# An antibody Fv against a DUF2185 domain-containing protein

The antibody covers a mixed surface on a DUF2185 domain-containing protein from Comamonadaceae. Strands supply small and branched hydrophobic side chains, bordered by an acidic loop, a loop near the amino terminus and charged helical residues.

Target sequence: MTWNFLQPRNLAVITTNRVVAGENEVLHVSHDEDDGGWQFLDGAAFAEADALVVGLGRMIDSDPTLAELADLPEGFVAKRRSKSDAWVRERRV

Starting Fv: VH: EVQLVESGGGLVQPGGSLRLSCAASGYTFKSYFMNWVRQAPGKGLEWMGWIYTSKGLRIYADSVKGRFTFSLDTSKSTAYLQMNSLRAEDTAVYYCARRTYTIDFRYWGQGTLVTVSS VL: DIQMTQSPSSLSASVGDRVTITCKASQNIDEEIAWYQQKPGKAPKALIYSADERFSGVPYRFSGSGSGTDFTLTISSLQPEDFATYYCQQEEIDPWTFGQGTKVEIK

Folding the sequences together gives this model.
């Protein structure tokens, strides 16, 4: 797979323990304006205890459908109802 | 260039407390992850955890969880390590180390010595 | 947690020798390993990231290789300034743990 992100594979990104365990899919992705960081979340309620940090490359390798979001601008979120649904992008207010 | 300077080390009795500071300077827009690493005399590096400076998320190594707390003063570009209930095995040089979102910037301070002794 | 096991713990070598240090991760970390050099009384200095990428200013005699769980730092021709302790660190998934270190000593 070609690496299309501007960020390197080892960029630290925020996800959840449920996503890493394979229990939940990534359904909500944000590229944050305030810190330039990325979050790959399952859309469930999110608390500090749920947070887990992994390399960006690990997220993409585990779910190649995330690679479509390589051009998601800072300040935007992408949401989908399931892994098989298209991403809907919107600017975060 | 990015520089990190630790301070606040010294001699403290067992059971005591001490707060270390890590002051950051240079032309980095944001600190991404500020790590704390310690090294006991003659021993290897021990990762202690990190604080994510923009969101305040904190991860601690099991060896220090519950006794040590990370915090920030973003207005001063300074991270803090509050150490409580200190033990002799906490004697070490304490480093802060910054992982930025770019690969080229794995900066370390020069360390500050904490000695826990009666 | 991912455990990083270095070998050897120490080695003796002469100037000009080829030195190989290995690091094994307890689970797959892809290429997300860094290598550091530390001299007595000094902070660690970053050498290699992403298994095989040198930081700017690091001499070409330092090279890294590996993927998955098995990684190697090689010094192709040891110089007097290379006698130090070397550490690996995984950067794939927190906690970002270090190996126990490898001390390279003059023979």
């Amino acid at each position: 797979m070609t690496w299309n992100f501007l960020q390197p594979r080892n960029l630290a990104v925020i996800t959840t323990n449920r996503v890493v365990a394979g229990e939940n899919e990534v359904l909500h992705v944000s590229h944050d304006e305030d810190d330039g960081g990325w979050q790959f979340l399952d859309g469930a309620a999110f608390a500090e205890a749920d947070a887990l940090v992994v390399g960006l490359g690990r997220m993409i390798d585990s779910d190649p459908t995330l690679a479509e979001l390589a051009d998601l601008p800072e300040g935007f979120v992408a949401k989908r109802r399931s892994k098989s649904d298209a991403w809907v992008r919107e600017r975060r207010v | 260039e990015v520089q990190l300077v630790e301070s606040g080390g010294g001699l403290v009795q067992p059971g005591g407390s001490l707060r270390l500071s890590c002051a950051a300077s240079g032309y980095t827009f944001k600190s991404y992850f500020m790590n704390w690493v310690r090294q006991a005399p003659g021993k290897g590096l021990e990762w202690m955890g990190w604080i994510y400076t923009s969101k305040g998320l904190r991860i601690y190594a099991d060896s220090v969880k519950g006794r040590f707390t990370f915090s920030l003063d973003t207005s001063k570009s300074t991270a803090y390590l509050q150490m409580n209930s200190l033990r002799a095995e906490d004697t070490a040089v304490y480093y802060c180390a910054r992982r930025t979102y770019t690969i080229d910037f794995r900066y370390w301070g020069q360390g500050t010595l904490v000695t826990v002794s009666s | 947690d991912i455990q990083m096991t270095q070998s050897p713990s120490s080695l003796s070598a002469s100037v000009g020798d080829r030195v190989t240090i290995t690091c094994k991760a307890s689970q797959n970390i892809d290429e997300e390993i860094a290598w550091y050099q530390q001299k007595p009384g000094k902070a660690p200095k970053a050498l290699i990231y992403s298994a095989d990428e040198r930081f700017s200013g690091v001499p070409y005699r330092f090279s890294g290789s590996g993927s998955g769980t098995d990684f190697t730092l090689t010094i192709s021709s040891l110089q007097p300034e290379d006698f130090a302790t070397y550490y690996c660190q995984q950067e794939e998934i927190d906690p970002w743990t270090f190996g126990q270190g490898t001390k390279v000593e003059i023979k």

All structures and binding effects described here are computed, and none has been tested experimentally. Residues are numbered sequentially along each chain, rather than by an antibody convention.

Initially, heavy-chain Phe33 and Trp50 and light-chain Trp96 converge on target Val53. Heavy-chain Lys55 forms salt bridges with target Asp32, Asp34 and Asp35, while light-chain CDR-L3 hydrogen-bonds to the backbone of target Val53 and Gly55. Each step starts from the best design so far.

## Heavy-chain Y101F

Carrying Y101F in CDR-H3, the binder is predicted to improve on the starting design. Tyr101 packs against target Leu11. Phenylalanine keeps that contact, reaches target Ala12 and Gly37, and forms a backbone hydrogen bond with Ala12. The gain may reflect closer seating of the loop against this largely nonpolar patch. Phe101 is carried forward.

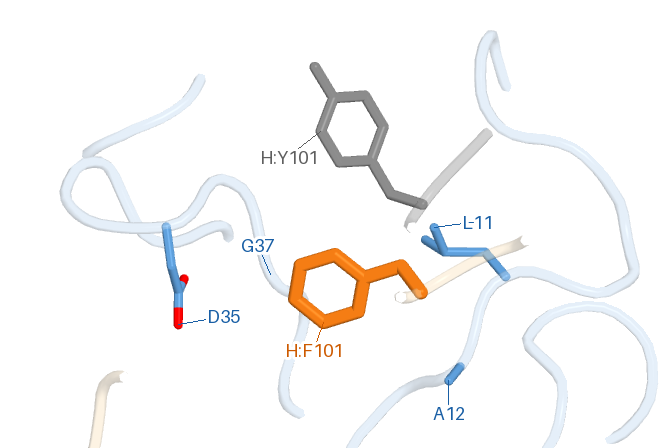
Heavy-chain Y101F near target Leu11, Ala12, Asp35 and Gly37, with the old side chain gray, the new one orange and target residues blue. These views use one predicted model apiece and draw its polar contacts as dashes; a bond that most other predictions lack is treated as absent in the text.

## Heavy-chain T102V and light-chain D94F

This pair is predicted to reduce affinity sharply and is discarded. The variant has no reliable modelled pose. Beforehand, heavy-chain Thr102 rests on target Pro8 and Leu11, and light-chain Asp94 touches target Leu52 and hydrogen-bonds to the Val53 backbone. Phenylalanine cannot reproduce aspartate's side-chain bond, and valine lacks threonine's hydroxyl, but either change could be responsible.

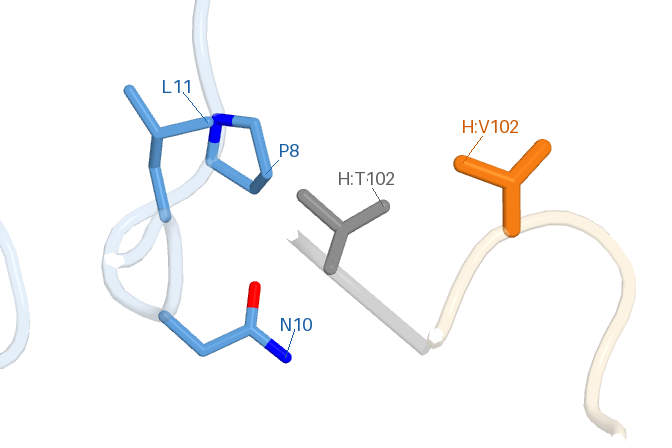
Heavy-chain T102V, superimposed on the earlier pose, beside target Pro8, Asn10 and Leu11.

## Light-chain D30T/I93V

With D30T/I93V in place, the binder is expected to hold the target more loosely. In CDR-L1, Thr30 gives up aspartate's salt bridge to target Arg9, though it also removes a like charge near target Asp61. In CDR-L3, the shorter Val93 keeps target Val54 but loses Val20. Some heavy-chain packing also disappears. The effects cannot be separated, and neither substitution is kept.

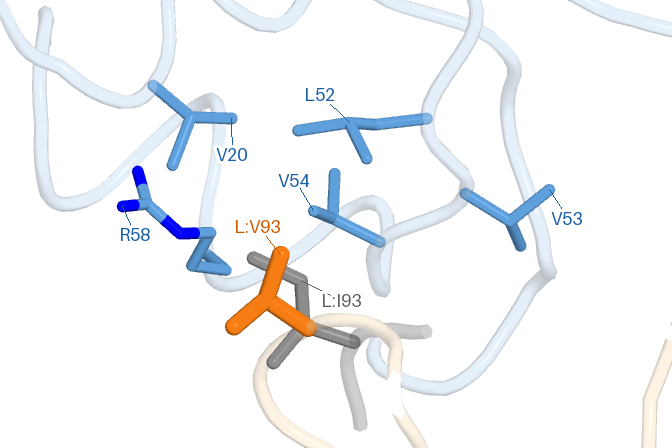
Light-chain I93V among target Val20, Leu52, Val53, Val54 and Arg58.

## Light-chain I93F

Predicted affinity after I93F falls below that of the best design so far. Isoleucine spans target Val20 and Val54, whereas phenylalanine packs only against Val20. Heavy-chain contacts shift too, growing around target Asn10 and receding at Glu48 and Ala51. A flat ring seems to fit this site less well than a branched side chain, so Ile93 stays.

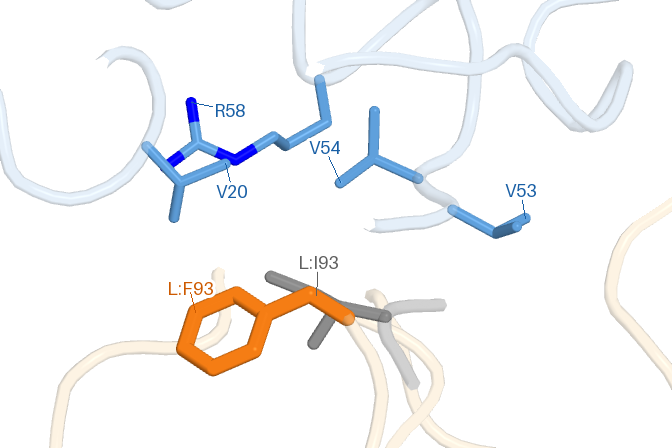
Light-chain I93F with target Val20, Val53, Val54 and Arg58.

## Heavy-chain T102N

Modelled in complex, the T102N variant appears to be a weaker binder. Threonine packs against target Pro8 and Leu11, while asparagine only grazes them and Asn10. Light-chain Ile93 also loses target Val20. Threonine's compact, partly nonpolar shape probably suits this loop better than an amide does, and it is retained.

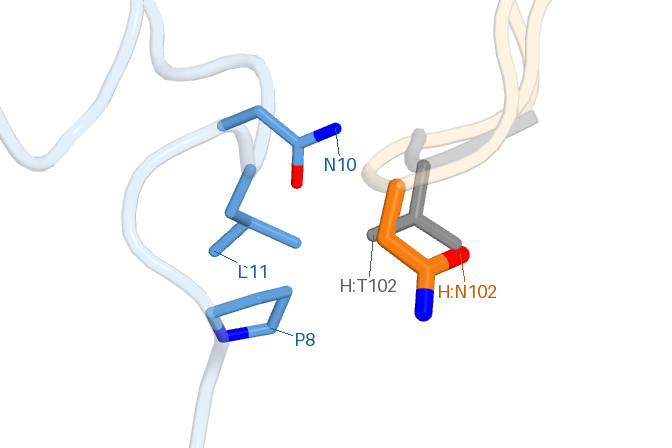
Heavy-chain T102N beside target Pro8, Asn10 and Leu11.

## Heavy-chain D104P

With D104P, the binder shows improved predicted binding. Neither residue at this CDR-H3 position makes steady contact with the target, so contacts do not explain the gain. Proline restricts the backbone and may help hold the loop in a useful shape. It is carried forward.

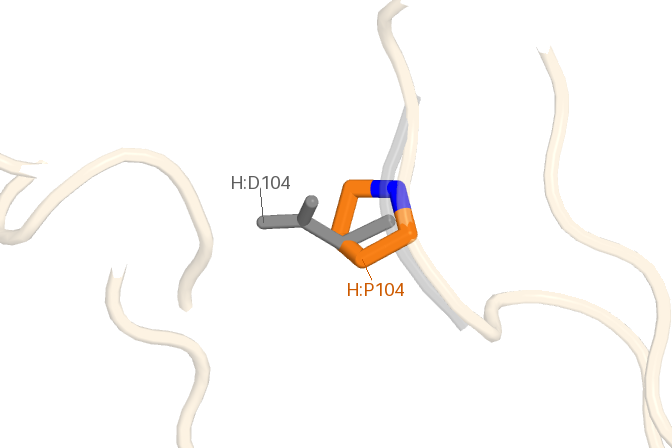
Heavy-chain D104P, with no target residue close enough to show.

## Light-chain I29W

I29W is predicted to be roughly neutral for affinity. Both side chains at this CDR-L1 position merely brush target Arg58, so the extra bulk adds no packing. Light-chain Asn28 loses its hydrogen bond to that arginine and light-chain Glu92 its salt bridge, at no evident net cost. Ile29 remains.

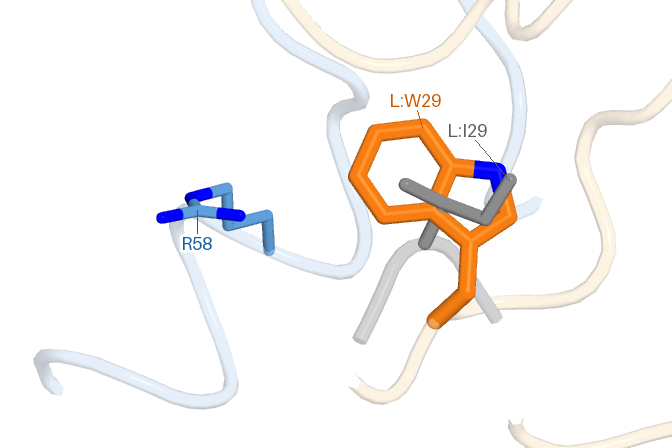
Light-chain I29W near target Arg58.

## Light-chain D30H/E92W

Once D30H/E92W is introduced, the modelled binder grips the target less tightly. His30 lacks the salt bridge to target Arg9. Trp92 still packs against target Arg58 but loses glutamate's salt bridge to it and the backbone bond to target Gly55. Light-chain Asn28 also releases that arginine. The combined loss of polar contacts may account for the decline, and the pair is dropped.

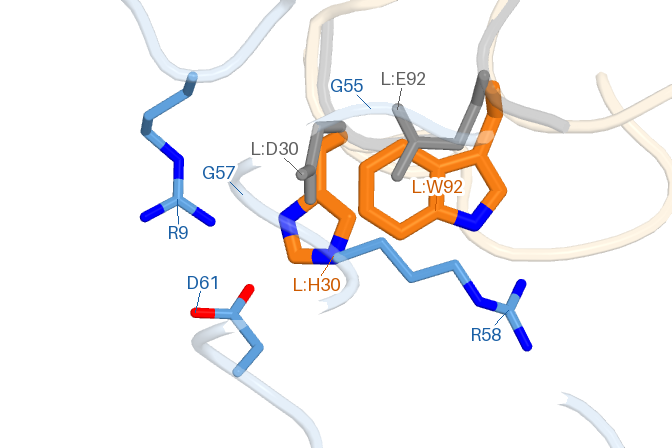
Light-chain D30H/E92W with target Arg9, Gly55, Gly57, Arg58 and Asp61.

## Heavy-chain S31G/R58N

Computed affinity after S31G/R58N lies below that of the best design so far. Position 31 in CDR-H1 only skims target Asp35, before and after. In CDR-H2, Arg58 engages target Glu48 through packing, a backbone hydrogen bond and a salt bridge, whereas the short, neutral asparagine scarcely reaches it. That loss is the likelier cause, though it is not isolated. Neither substitution is kept.

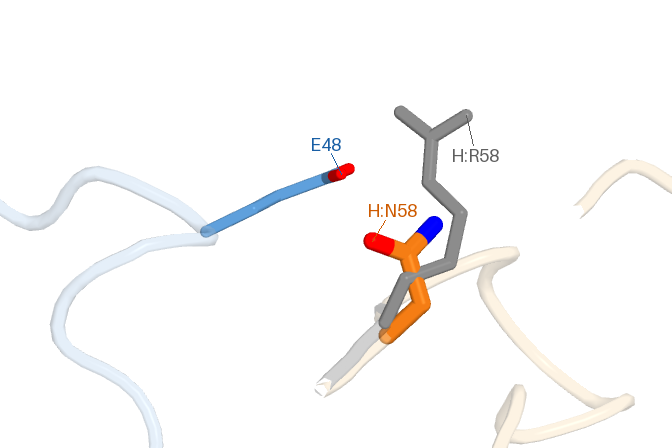
Heavy-chain R58N facing target Glu48.

## Light-chain E91D

The E91D variant emerges from modelling as a stronger binder and is carried forward. This CDR-L3 position has no steady target contact in either form. Light-chain Asp30 loses both its salt bridge to target Arg9 and its unfavorable proximity to target Asp61, and heavy-chain Phe33 loses target Ala12. These shifts offer no clear explanation for the gain.

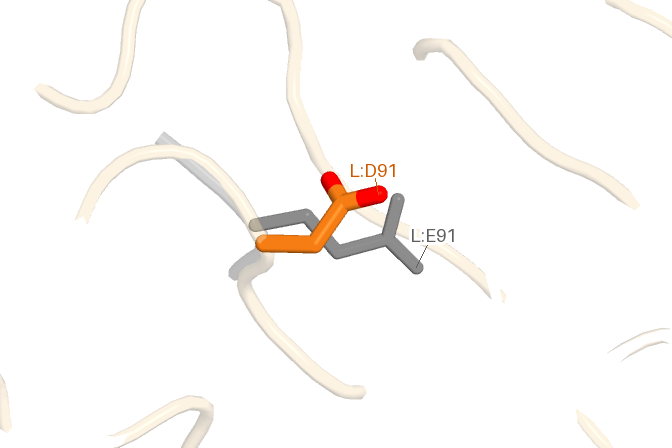
Light-chain E91D, with no target residue within drawing range.

## Heavy-chain I59T/T102Y

Carrying I59T/T102Y, the binder is predicted to be severely impaired. Thr59 in CDR-H2 gives up isoleucine's packing on target Ala51. Tyr102 keeps target Pro8 and Leu11 and the backbone bond to Asn10 that threonine now makes, but no longer packs on Asn10. Other CDR-H2 packing, on target Asp35 and Glu48, is also lost. Reduced hydrophobic cover and a poorly accommodated ring could each contribute. The pair is discarded.

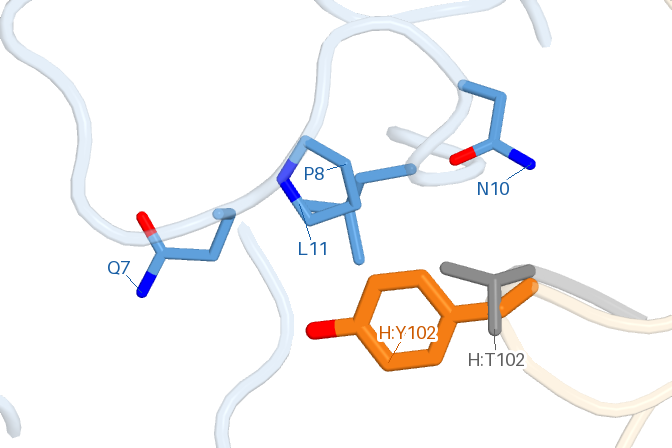
Heavy-chain T102Y with target Gln7, Pro8, Asn10 and Leu11.

## Heavy-chain R58L/R99G

The prediction for R58L/R99G is a large loss of affinity, and no dependable pose emerges. Leucine cannot replace heavy-chain Arg58's salt bridge to target Glu48. Arg99 makes only glancing contact with target Asn10 and Ala12, but glycine there could loosen CDR-H3. Their shares are unknown, and both arginines stay.

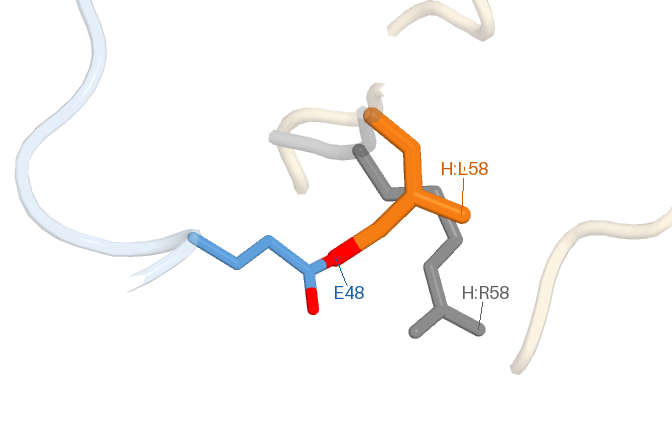
Heavy-chain R58L and target Glu48.

## Heavy-chain Y52L and light-chain E32D

With both substitutions, the binder is expected to hold the target more tightly, and both are carried forward. Each reduces direct contact. Heavy-chain Leu52 gives up tyrosine's packing on target Ile14 and Asp35 and its hydrogen bond to Asp35, while light-chain Asp32 draws back from target Asn10.

Meanwhile, heavy-chain Lys55 gains packing on target Ile14, heavy-chain Phe33 trades Ile14 for Ala12, and light-chain Asp30 regains target Arg9. Smaller side chains may let their neighbors settle better, but neither substitution can be credited alone.

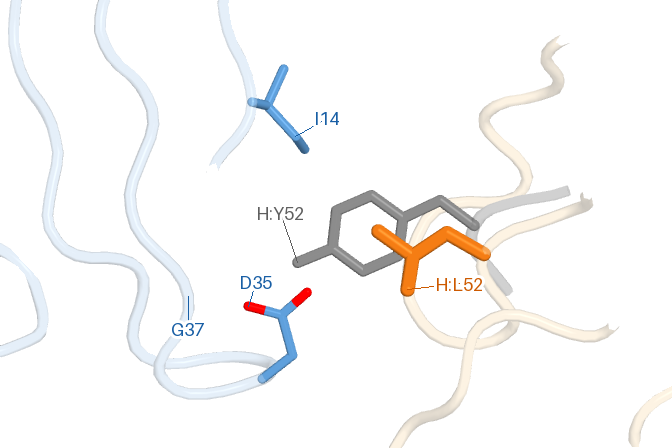
Heavy-chain Y52L beside target Ile14, Asp35 and Gly37.

## Light-chain E92W

Predicted affinity after E92W alone is about level with the best design so far. Tryptophan loses the salt bridge to target Arg58, but this time keeps the backbone bond to target Gly55 and packs across Gly55, Gly57 and Arg58. Broader packing apparently offsets the lost charge pair. This casts suspicion on D30H in the earlier pair, although the background has since changed. Glu92 stays.

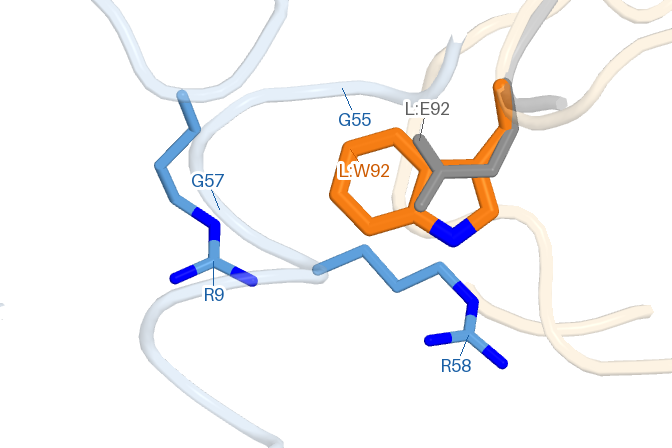
Light-chain E92W with target Arg9, Gly55, Gly57 and Arg58.

## Heavy-chain R58K

In the model, the R58K variant seems to bind about as well as its parent. Lysine reproduces arginine's packing, backbone hydrogen bond and salt bridge with target Glu48. Together with the asparagine and leucine variants, this suggests that length and positive charge are what count here. Arginine is retained.

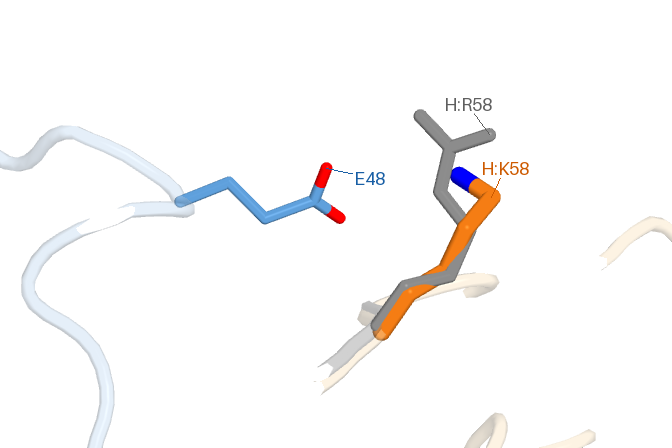
Heavy-chain R58K opposite target Glu48.

## Heavy-chain F101Y

With F101Y, predicted binding is essentially unchanged. The restored tyrosine keeps target Leu11 and the backbone bond to Ala12, and exchanges packing on target Asp35 for a hydrogen bond. The earlier advantage of phenylalanine therefore seems to depend on context, since either ring now supports the Ala12 bond. Phe101 remains.

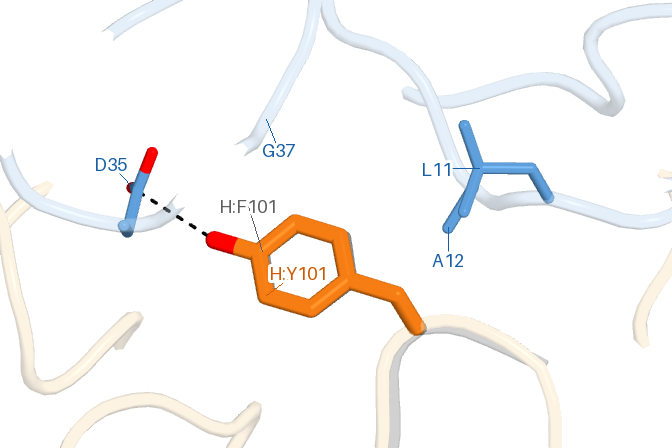
Heavy-chain F101Y among target Leu11, Ala12, Asp35 and Gly37.

## Heavy-chain S31G and light-chain E31R

This pair is predicted to enhance affinity and is kept. Heavy-chain Gly31 gives up the packing that serine has by now acquired on target Asp35. Light-chain position 31 has no steady target contact as glutamate or arginine, but light-chain Asp32 now packs on target Asn10, and light-chain Asp30 no longer sits close to target Asp61. A less acidic CDR-L1 may help, though neither substitution is isolated.

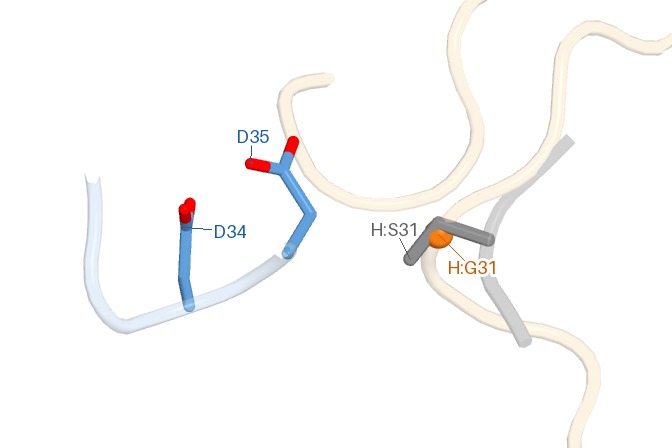
Heavy-chain S31G near target Asp34 and Asp35.

## The resulting design

The best design overall carries heavy-chain S31G/Y52L/Y101F/D104P and light-chain E31R/E32D/E91D. It is predicted to bind far better than the starting Fv, with a confidently modelled interface.

Final Fv: VH: EVQLVESGGGLVQPGGSLRLSCAASGYTFKGYFMNWVRQAPGKGLEWMGWILTSKGLRIYADSVKGRFTFSLDTSKSTAYLQMNSLRAEDTAVYYCARRTFTIPFRYWGQGTLVTVSS VL: DIQMTQSPSSLSASVGDRVTITCKASQNIDRDIAWYQQKPGKAPKALIYSADERFSGVPYRFSGSGSGTDFTLTISSLQPEDFATYYCQQDEIDPWTFGQGTKVEIK

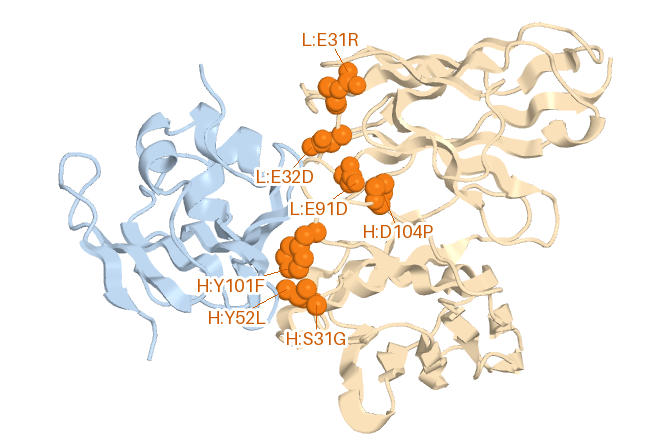
The final complex, with the target pale blue, the binder pale orange and side chains that differ from the start as orange spheres.

## What this target wants from a binder

The predictions favor hydrophobic cover over the target's strands. Heavy-chain Phe33 and Trp50 and light-chain Trp96 meet target Val53, heavy-chain Leu57 and Ile59 cover target Ala51, and light-chain Ile93 ends up against target Leu52 and Val54. Along target Pro8 to Ala12, the models favor an aromatic ring at heavy-chain 101 and a compact threonine at 102.

Polar contacts frame this core. Heavy-chain Lys55 faces the acidic loop, and a long cation at heavy-chain 58 meets target Glu48. Light-chain Asp30 pairs with target Arg9, light-chain Asp94 bonds to the Val53 backbone, and light-chain 92 accepts glutamate or tryptophan beside target Gly55 and Arg58. Positions without steady target contact also merit attention, as heavy-chain Pro104 and light-chain Asp91 each improve predicted binding.

The clearest choices to avoid are asparagine at heavy-chain 102 and phenylalanine at light-chain 93. Removing the charge at heavy-chain 58 or light-chain 30 or 94, or putting threonine at heavy-chain 59, also accompanies weaker predicted binding, though that evidence comes only from paired substitutions.